The target is a winged helix-turn-helix DNA-binding protein from Halobacteria.

Target sequence: MRESLRTTLEELPPSAKLVYKTLEYEGSLTQGQIASQSLLPSRTVRYALSTLQDEGVVDEELYIQDARKRLYSLSTDEEPGQFETTASA

Starting antibody Fv, with heavy (HC) and light (LC) chains each numbered sequentially: VH: QVQLVQSGAEVKKPGASVKVSCKASGYTFTDYVLSWVRQAPGQGLEWMGWINPESGITNYAQKLQGRVTMTTDTSTSTAYMELRSLRSDDTAVYYCARQLEYDLLGLALWGRGTLVTVSS VL: DIQMTQSPSSVSASVGDRVTITCRASQGISDELAWYQQKPGKAPKLLIYAADDLHSGVPSRFSGSGSGTDFTLTISSLQPEDFATYYCQQDYSTSLTFGGGTKVEIK

This is the structural model for those sequences.
């Protein structure tokens, strides 16, 4: 089991957990798309992303369709292996 | 501190080109998109285009397509806007302006403006 | 391009008045609208971003509201330093557009 990941997620504010789950389900999204999908206010999404980035859980990259924005996703090591529910847990 | 310093006023004849510079200081130049906005005497604000200094990607106002080029020099933290085939109605104050943050798109930081006068 | 229609084009008001300026988009722009103040000979100053978020250092008498196509800037009690021209701007599209401006002048 990934105790460090589970402990990190357990300590997140509710809004950050929702943003994490939104990205887990949807993959890569802009901040505005996260707000739309999560039904959180834009200001709340910005704070949640900052929290998740500080924890190393979320990465950002250039959003090619609109280069004024960033595309957010769970860190590469985070997608399948971070949230995987193991049988040995 | 954090500022955008623009080049000085210019007087041009119709048909010439002008290139206005905008030097950034006090922040990481490649982290923010820059817009260029102009204002003719007694008129409203007109967005001209933006450039992402990290990628070099630009988007220009449809009205100016083919006449405008926006570039950056990341080694000097300087943005440039060149407007070609100048006409008298290009007489305006030209501003550079920076977005607040990635994903916060309000134009929070403005240069003082550069007057470009086009007259025969 | 998304057209932004401001109204009124000008308003004459006294110190202490409540001033309301509206901005209408030709299509839905969610909350992606900014408000600017400009005084003669000066660069514009950001007041409000994301429709209702007050920029740092802007007095609390300024507020924004709206979503979709209809937006409002309100000055709850006009002060002498508030006589200026105000612009809305959508940043929903990658091709930005400003409203035509609203001049607030002394009555």
């Amino acid at each position: 089991m990934r105790e460090s990941l589970r402990t990190t997620l357990e300590e997140l504010p509710p809004s950050a957990k929702l943003v994490y789950k939104t990205l887990e389900y949807e993959g890569s999204l802009t901040q505005g798309q996260i707000a739309s999908q999560s039904l959180l206010p834009s200001r709340t999404v910005r704070y949640a992303l900052s929290t998740l980035q500080d924890e190393g859980v979320v990465d950002e990259e250039l959003y090619i369709q609109d280069a004024r924005k960033r595309l957010y996703s769970l860190s590469t090591d985070e997608e399948p292996g971070q949230f995987e529910t193991t049988a040995s847990a | 501190q954090v500022q955008l310093v623009q080049s000085g006023a210019e007087v041009k004849k119709p048909g010439a080109s002008v290139k206005v510079s905008c030097k950034a200081s006090g922040y990481t130049f490649t982290d923010y998109v820059l817009s260029w906005v102009r204002q003719a005497p007694g008129q409203g604000l007109e967005w001209m285009g933006w450039i992402n200094p990290e990628s070099g990607i630009t988007n220009y106002a449809q009205k100016l397509q083919g006449r405008v080029t926006m570039t950056t020099d990341t080694s000097t933290s300087t943005a440039y806007m060149e407007l070609r085939s100048l006409r008298s109605d290009d007489t305006a104050v030209y501003y550079c302006a920076r977005q607040l943050e990635y994903d916060l798109l309000g134009l929070a930081l403005w240069g003082r403006g550069t007057l470009v006068t086009v007259s025969s | 391009d998304i057209q932004m229609t401001q109204s009124p084009s000008s308003v004459s008001a006294s110190v202490g008045d409540r001033v309301t300026i509206t901005c209408r988009a030709s299509q839905g722009i969610s909350d992606e609208l900014a408000w600017y103040q400009q005084k003669p000979g000066k660069a514009p100053k950001l007041l409000i971003y994301a429709a209702d978020d007050l920029h740092s250092g802007v007095p609390s008498r300024f507020s924004g509201s709206g979503s979709g196509t209809d937006f409002t800037l309100t000055i709850s009690s006009l002060q002498p330093e508030d006589f200026a021209t105000y612009y809305c701007q959508q940043d929903y599209s990658t091709s930005l557009t400003f409203g035509g401006g609203t001049k607030v002048e002394i009555k």

All structures and outcomes here are computed predictions, not measurements.

The first step is HC L104->V, in CDR-H3, where the leucine rests against R46 on a target helix. The binder is predicted to outperform the starting design, and the mutation is kept. Valine meets the same arginine, so the contacts offer little explanation; a shorter side chain may simply fit more easily.

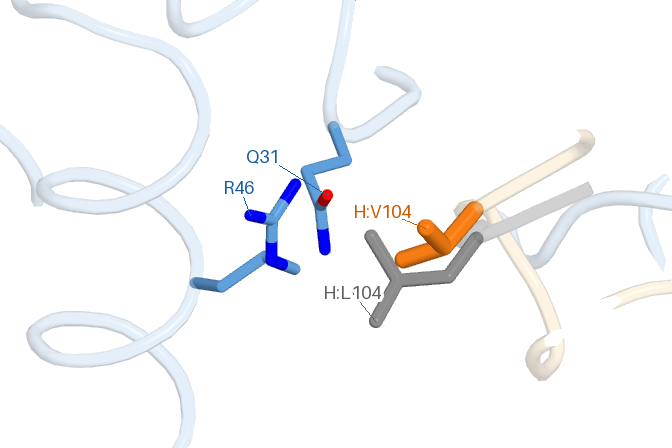
HC L104->V beside target Q31 and R46, with the old side chain gray, the new one orange and target residues blue. Each close-up shows one of several predicted models, with close polar atoms joined by dashes; a bond that most other predictions lack is treated as absent in the text.

HC Y102->P replaces a CDR-H3 tyrosine lying along target R68, K69 and R70. The change decreases predicted affinity and is dropped. Proline only grazes target R70, and HC D103 loses its main-chain hydrogen bond with target R68, although the HC D31 backbone gains one to target R70. The broad aromatic ring probably covers these long basic side chains as proline cannot.

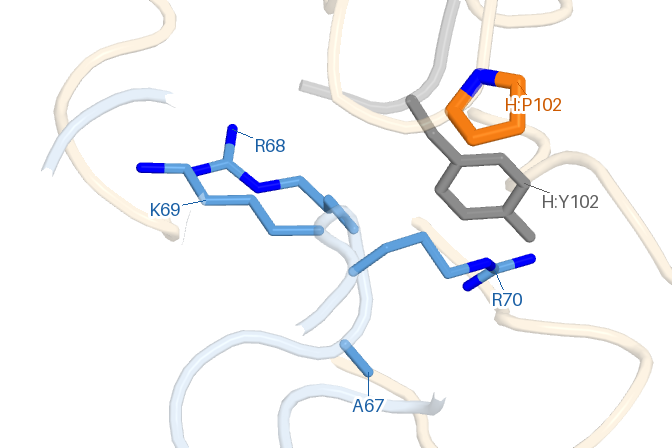
HC Y102->P with target A67 to R70.

The next step pairs HC V33->P, in CDR-H1, with LC L96->M, in CDR-L3. The valine touches R68, in a target loop, while the leucine hardly reaches it. The modelled interaction benefits, and both mutations are carried forward. Both new residues lie against target R68, and HC S55 meets target L62, while LC D31 and D53 lose polar links to target S42 and R46. Flexible methionine may enclose the arginine better, but this step cannot apportion the credit.

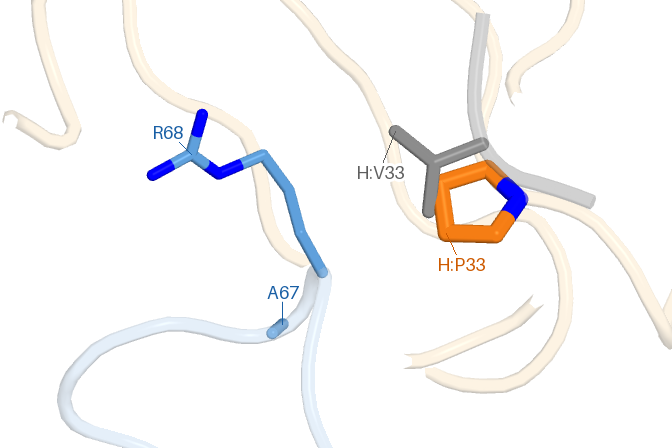
HC V33->P with target A67 and R68.

HC D103->E comes with LC Y92->T. The CDR-H3 aspartate touches target Q31 and K69 and hydrogen-bonds to target Y72 and the backbone of R68 and R70; the CDR-L3 tyrosine skims target R68. The binder is predicted to fall far below the best design so far. No reliable bound arrangement emerges, so the contacts cannot show which mutation is responsible.

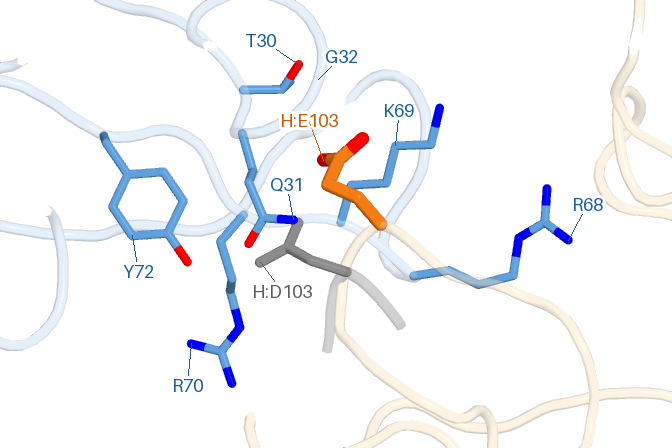
HC D103->E with target T30 to G32, R68 to R70 and Y72.

HC Y102->P returns on the updated design, again removing the ring that spans target R68 to R70. Predicted affinity falls. Proline makes only glancing contact with target R68 and R70, and the LC regaining its links to target S42 and R46 does not compensate. A loss in both backgrounds supports a role for the tyrosine's surface.

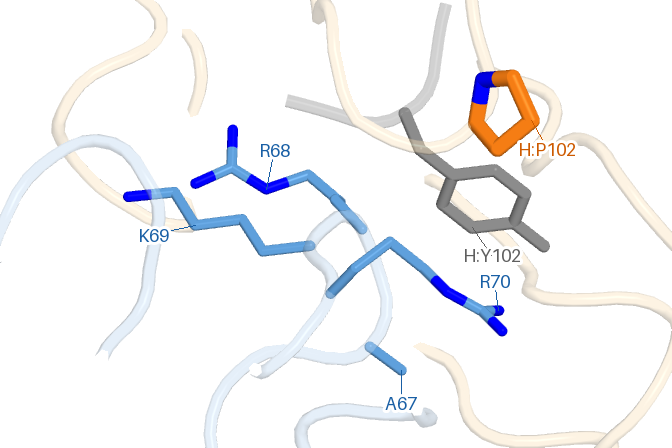
HC Y102->P with target A67 to R70.

HC L105->T alters a CDR-H3 leucine bordering target R68. The modelled interaction is essentially unaffected, and leucine stays. Threonine keeps the contact, and LC D52 gains a salt bridge to target R43. A large hydrophobic side chain seems unnecessary here.

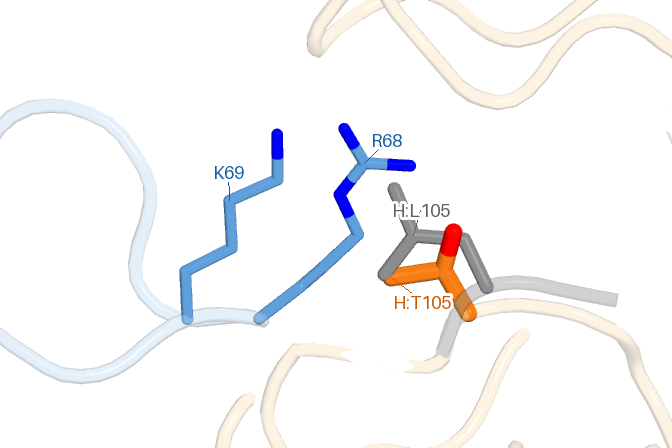
HC L105->T with target R68 and K69.

HC E54->T, at the CDR-H2 salt bridge to target R70, is combined with HC D103->Y, at the aspartate bonded to target R68, R70 and Y72. The binder is predicted to underperform the best design so far. Threonine finds no lasting partner, and tyrosine lies against target Q31 and R46 without the aspartate's hydrogen bonds. Either loss could account for the result.

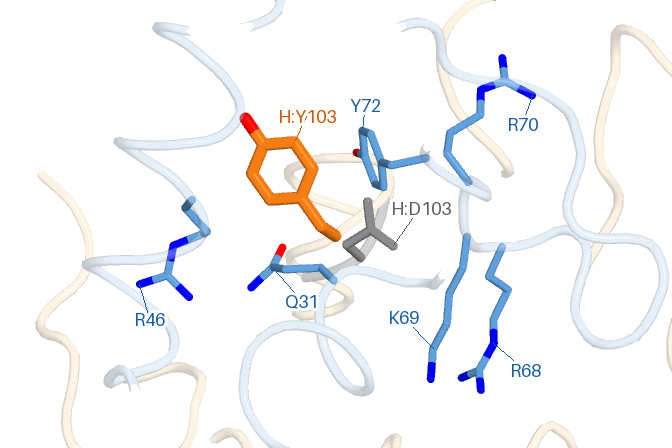
HC D103->Y with target Q31, R46, R68 to R70 and Y72.

HC D103->Y is next paired with HC S55->V, at a CDR-H2 serine touching L62 on a target strand. Predicted affinity is about unchanged, and neither is adopted. Valine still meets target L62, and tyrosine again trades hydrogen bonds for contact with target Q31 and R46. The previous loss may therefore reflect the missing HC E54 salt bridge, unless valine is offsetting a cost of the tyrosine.

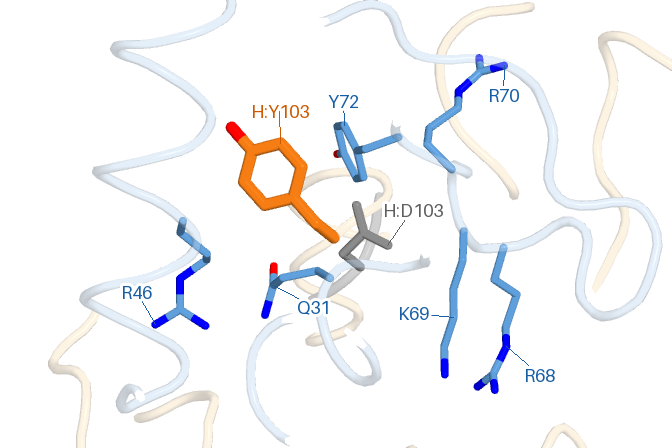
HC D103->Y with target Q31, R46, R68 to R70 and Y72.

HC D103->E alone lengthens the acid that bonds to target Y72 and the nearby backbone. The modelled interaction suffers. Glutamate hydrogen-bonds instead to the backbone of target Q31 and G32, giving up the original bonds. Charge is conserved, so reach is the likely problem. The decline is milder than with LC Y92->T included, hinting that the latter added harm.

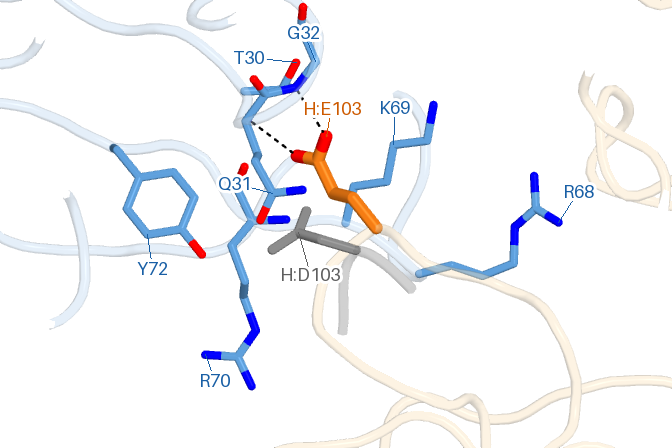
HC D103->E with target T30 to G32, R68 to R70 and Y72.

LC D31->Y changes a CDR-L1 aspartate in faint contact with target S42. The binder is predicted to do worse than the best design so far. Tyrosine makes no closer contact, and HC I57 loses touch with target L62. The contacts give no clear cause.

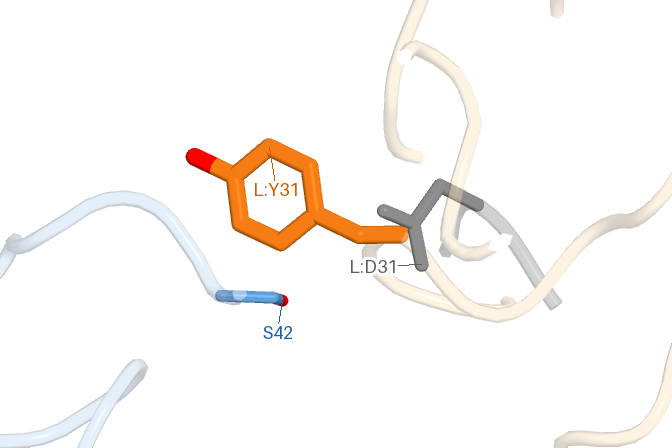
LC D31->Y with target S42.

HC I57->Y enlarges a CDR-H2 residue that sits against target L62 and A67. Predicted affinity holds about level, and isoleucine is retained. Tyrosine covers the same residues, suggesting that this nonpolar patch accepts either an aliphatic or an aromatic partner.

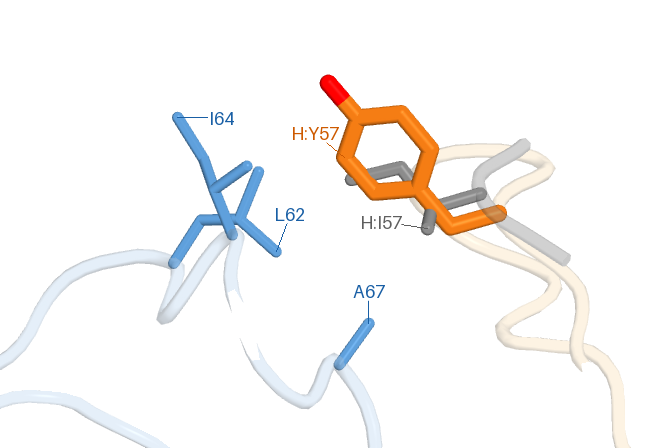
HC I57->Y with target L62, I64 and A67.

LC D91->G removes a CDR-L3 side chain from a residue whose backbone hydrogen-bonds to target R68. The modelled interaction benefits, and this becomes the best design so far. The backbone bond survives, HC D103 settles against target Y72, and LC D31 and D53 recover their links to target S42 and R46. Those gains also appear in variants that do not improve, so glycine may help mainly by relieving crowding or freeing the backbone.

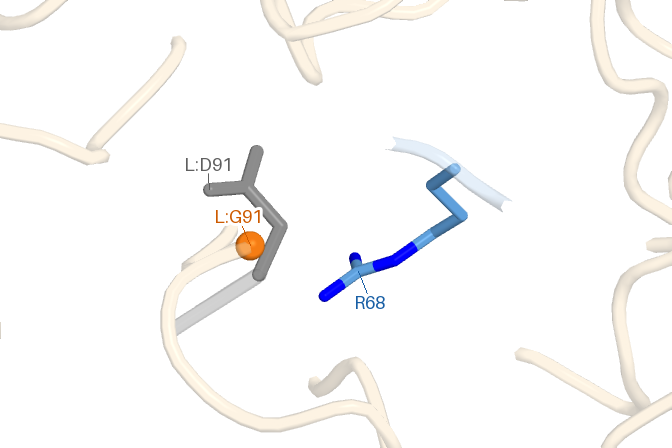
LC D91->G with target R68.

HC P33->V restores the original residue where proline touches target R68. The binder is predicted to perform like the best design so far, and proline remains. Valine makes the same contact, which points to LC M96 as the likelier source of the earlier paired gain, although the background has since changed.

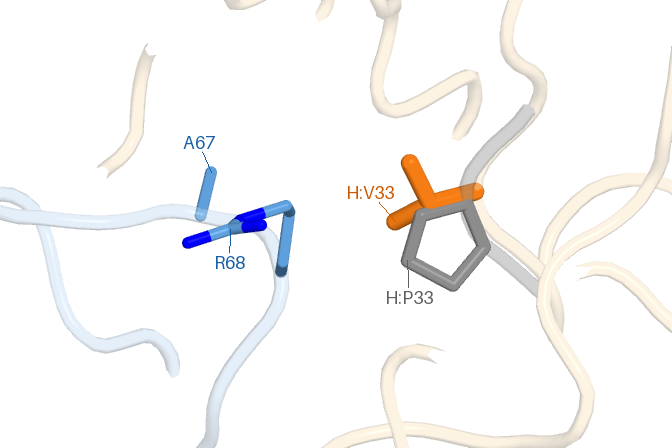
HC P33->V with target A67 and R68.

HC V104->D puts an acid where valine rests against target R46. The change leaves predicted affinity much the same and is not kept. Aspartate adds a salt bridge to target R46 and a hydrogen bond to target Q31. The cost of stripping water from the charged groups may cancel what these bonds supply.

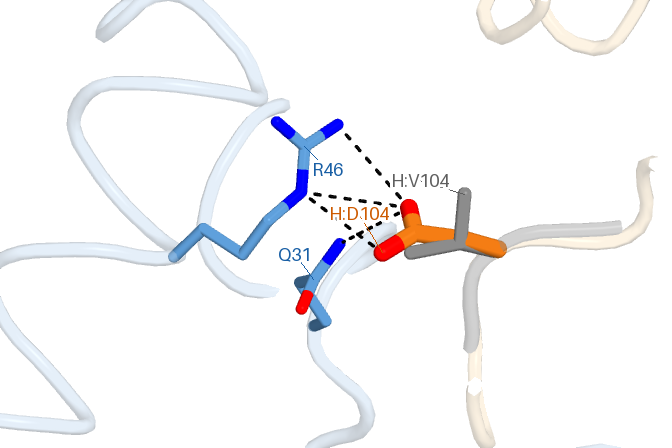
HC V104->D with target Q31 and R46.

HC D103->G removes the side chain that reaches target Q31, K69, R70 and Y72, while LC Y92->E replaces a ring brushing target R68 and K69. The modelled interaction suffers. Glycine keeps only the main-chain bond to target R68, glutamate scarcely meets that arginine, and LC E32 loses its salt bridge to target K69. The lost polar contacts are a plausible cause, though the mutations cannot be separated.

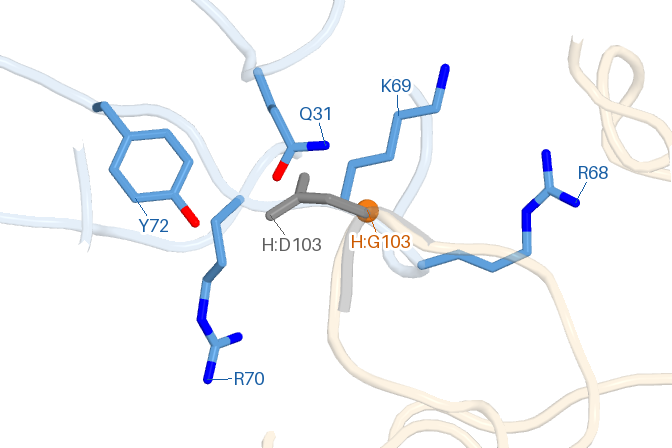
HC D103->G with target Q31, R68 to R70 and Y72.

HC Q99->L and LC E32->M replace a CDR-H3 glutamine hydrogen-bonded to the target R68 backbone and a CDR-L1 glutamate paired with target K69. The binder is predicted to trail the best design so far. Leucine touches target R68 without the bond, and methionine hardly reaches the lysine. Nonpolar side chains probably leave these polar groups unsatisfied, though neither mutation is tested alone.

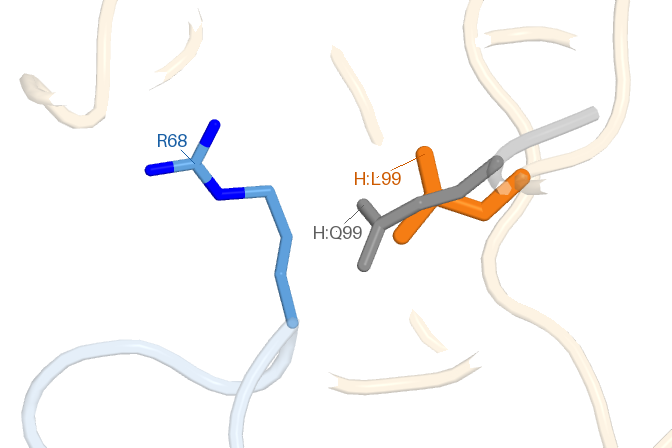
HC Q99->L with target R68.

LC D31->Y is revisited now that the aspartate hydrogen-bonds to target S42. Predicted affinity decreases. Tyrosine loses that bond and merely skirts target G32 and S42. Since it also did worse when the bond was absent, a small acid may be generally better suited to this basic surface.

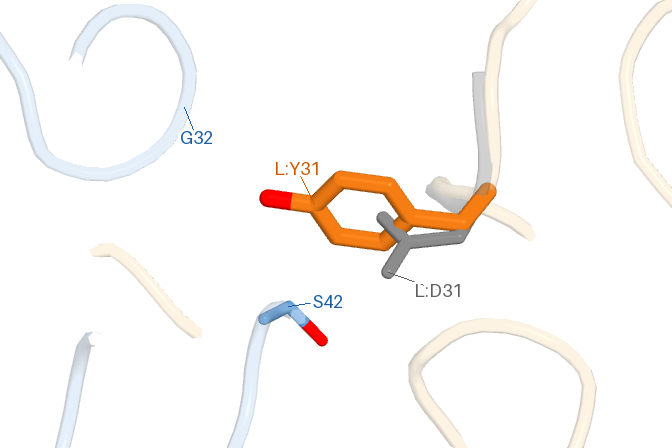
LC D31->Y with target G32 and S42.

HC D103->Q substitutes a longer, neutral amide for the aspartate bonded to target R68, R70 and Y72. The modelled interaction suffers greatly. Glutamine still touches target Q31 and bonds to Y72, but loses target K69 and the bonds to the target backbone. It apparently neither reproduces aspartate's fit nor offers the broad alternative contact that tyrosine did.

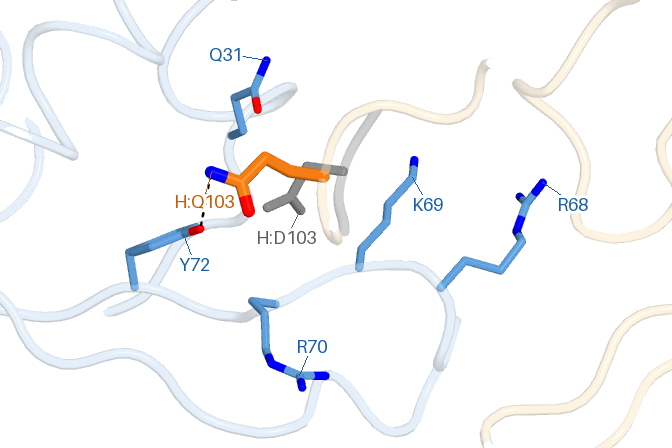
HC D103->Q with target Q31, R68 to R70 and Y72.

The best design overall carries HC V33->P, HC L104->V, LC D91->G and LC L96->M. It is predicted to bind far better than the start, with a confidently modelled interface.

Final sequence: VH: QVQLVQSGAEVKKPGASVKVSCKASGYTFTDYPLSWVRQAPGQGLEWMGWINPESGITNYAQKLQGRVTMTTDTSTSTAYMELRSLRSDDTAVYYCARQLEYDVLGLALWGRGTLVTVSS VL: DIQMTQSPSSVSASVGDRVTITCRASQGISDELAWYQQKPGKAPKLLIYAADDLHSGVPSRFSGSGSGTDFTLTISSLQPEDFATYYCQQGYSTSMTFGGGTKVEIK

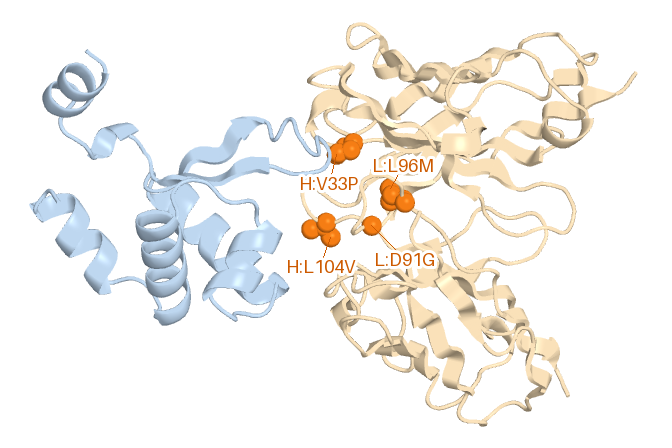
The final complex, with the target pale blue, the binder pale orange and side chains that differ from the start as orange spheres.

The predictions favor a binder that encloses the target loop from D66 to K69, above all R68. HC W50, Y102 and L105, a small residue at HC 33 and methionine at LC 96 surround that arginine, while HC Q99 and the backbone of LC G91 and S93 supply hydrogen bonds. Glycine is preferred to aspartate at LC 91. HC 102 does better with its aromatic ring, and HC 103 is best left as aspartate, bonded to target Y72 and the adjoining backbone.

Around this core, the favored designs keep acids facing the target's basic residues: HC E54 at R70, LC E32 at K69 and LC D53 at R43 and R46, with LC D31 near target S42. HC 104 suits a short side chain, either valine or aspartate, while HC 57 and 105 allow some latitude. The changes to avoid are proline at HC 102, glutamate or glutamine at HC 103, tyrosine at LC 31 and, on the weaker evidence of paired mutations, removal of the polar partners of target R68, K69 and R70.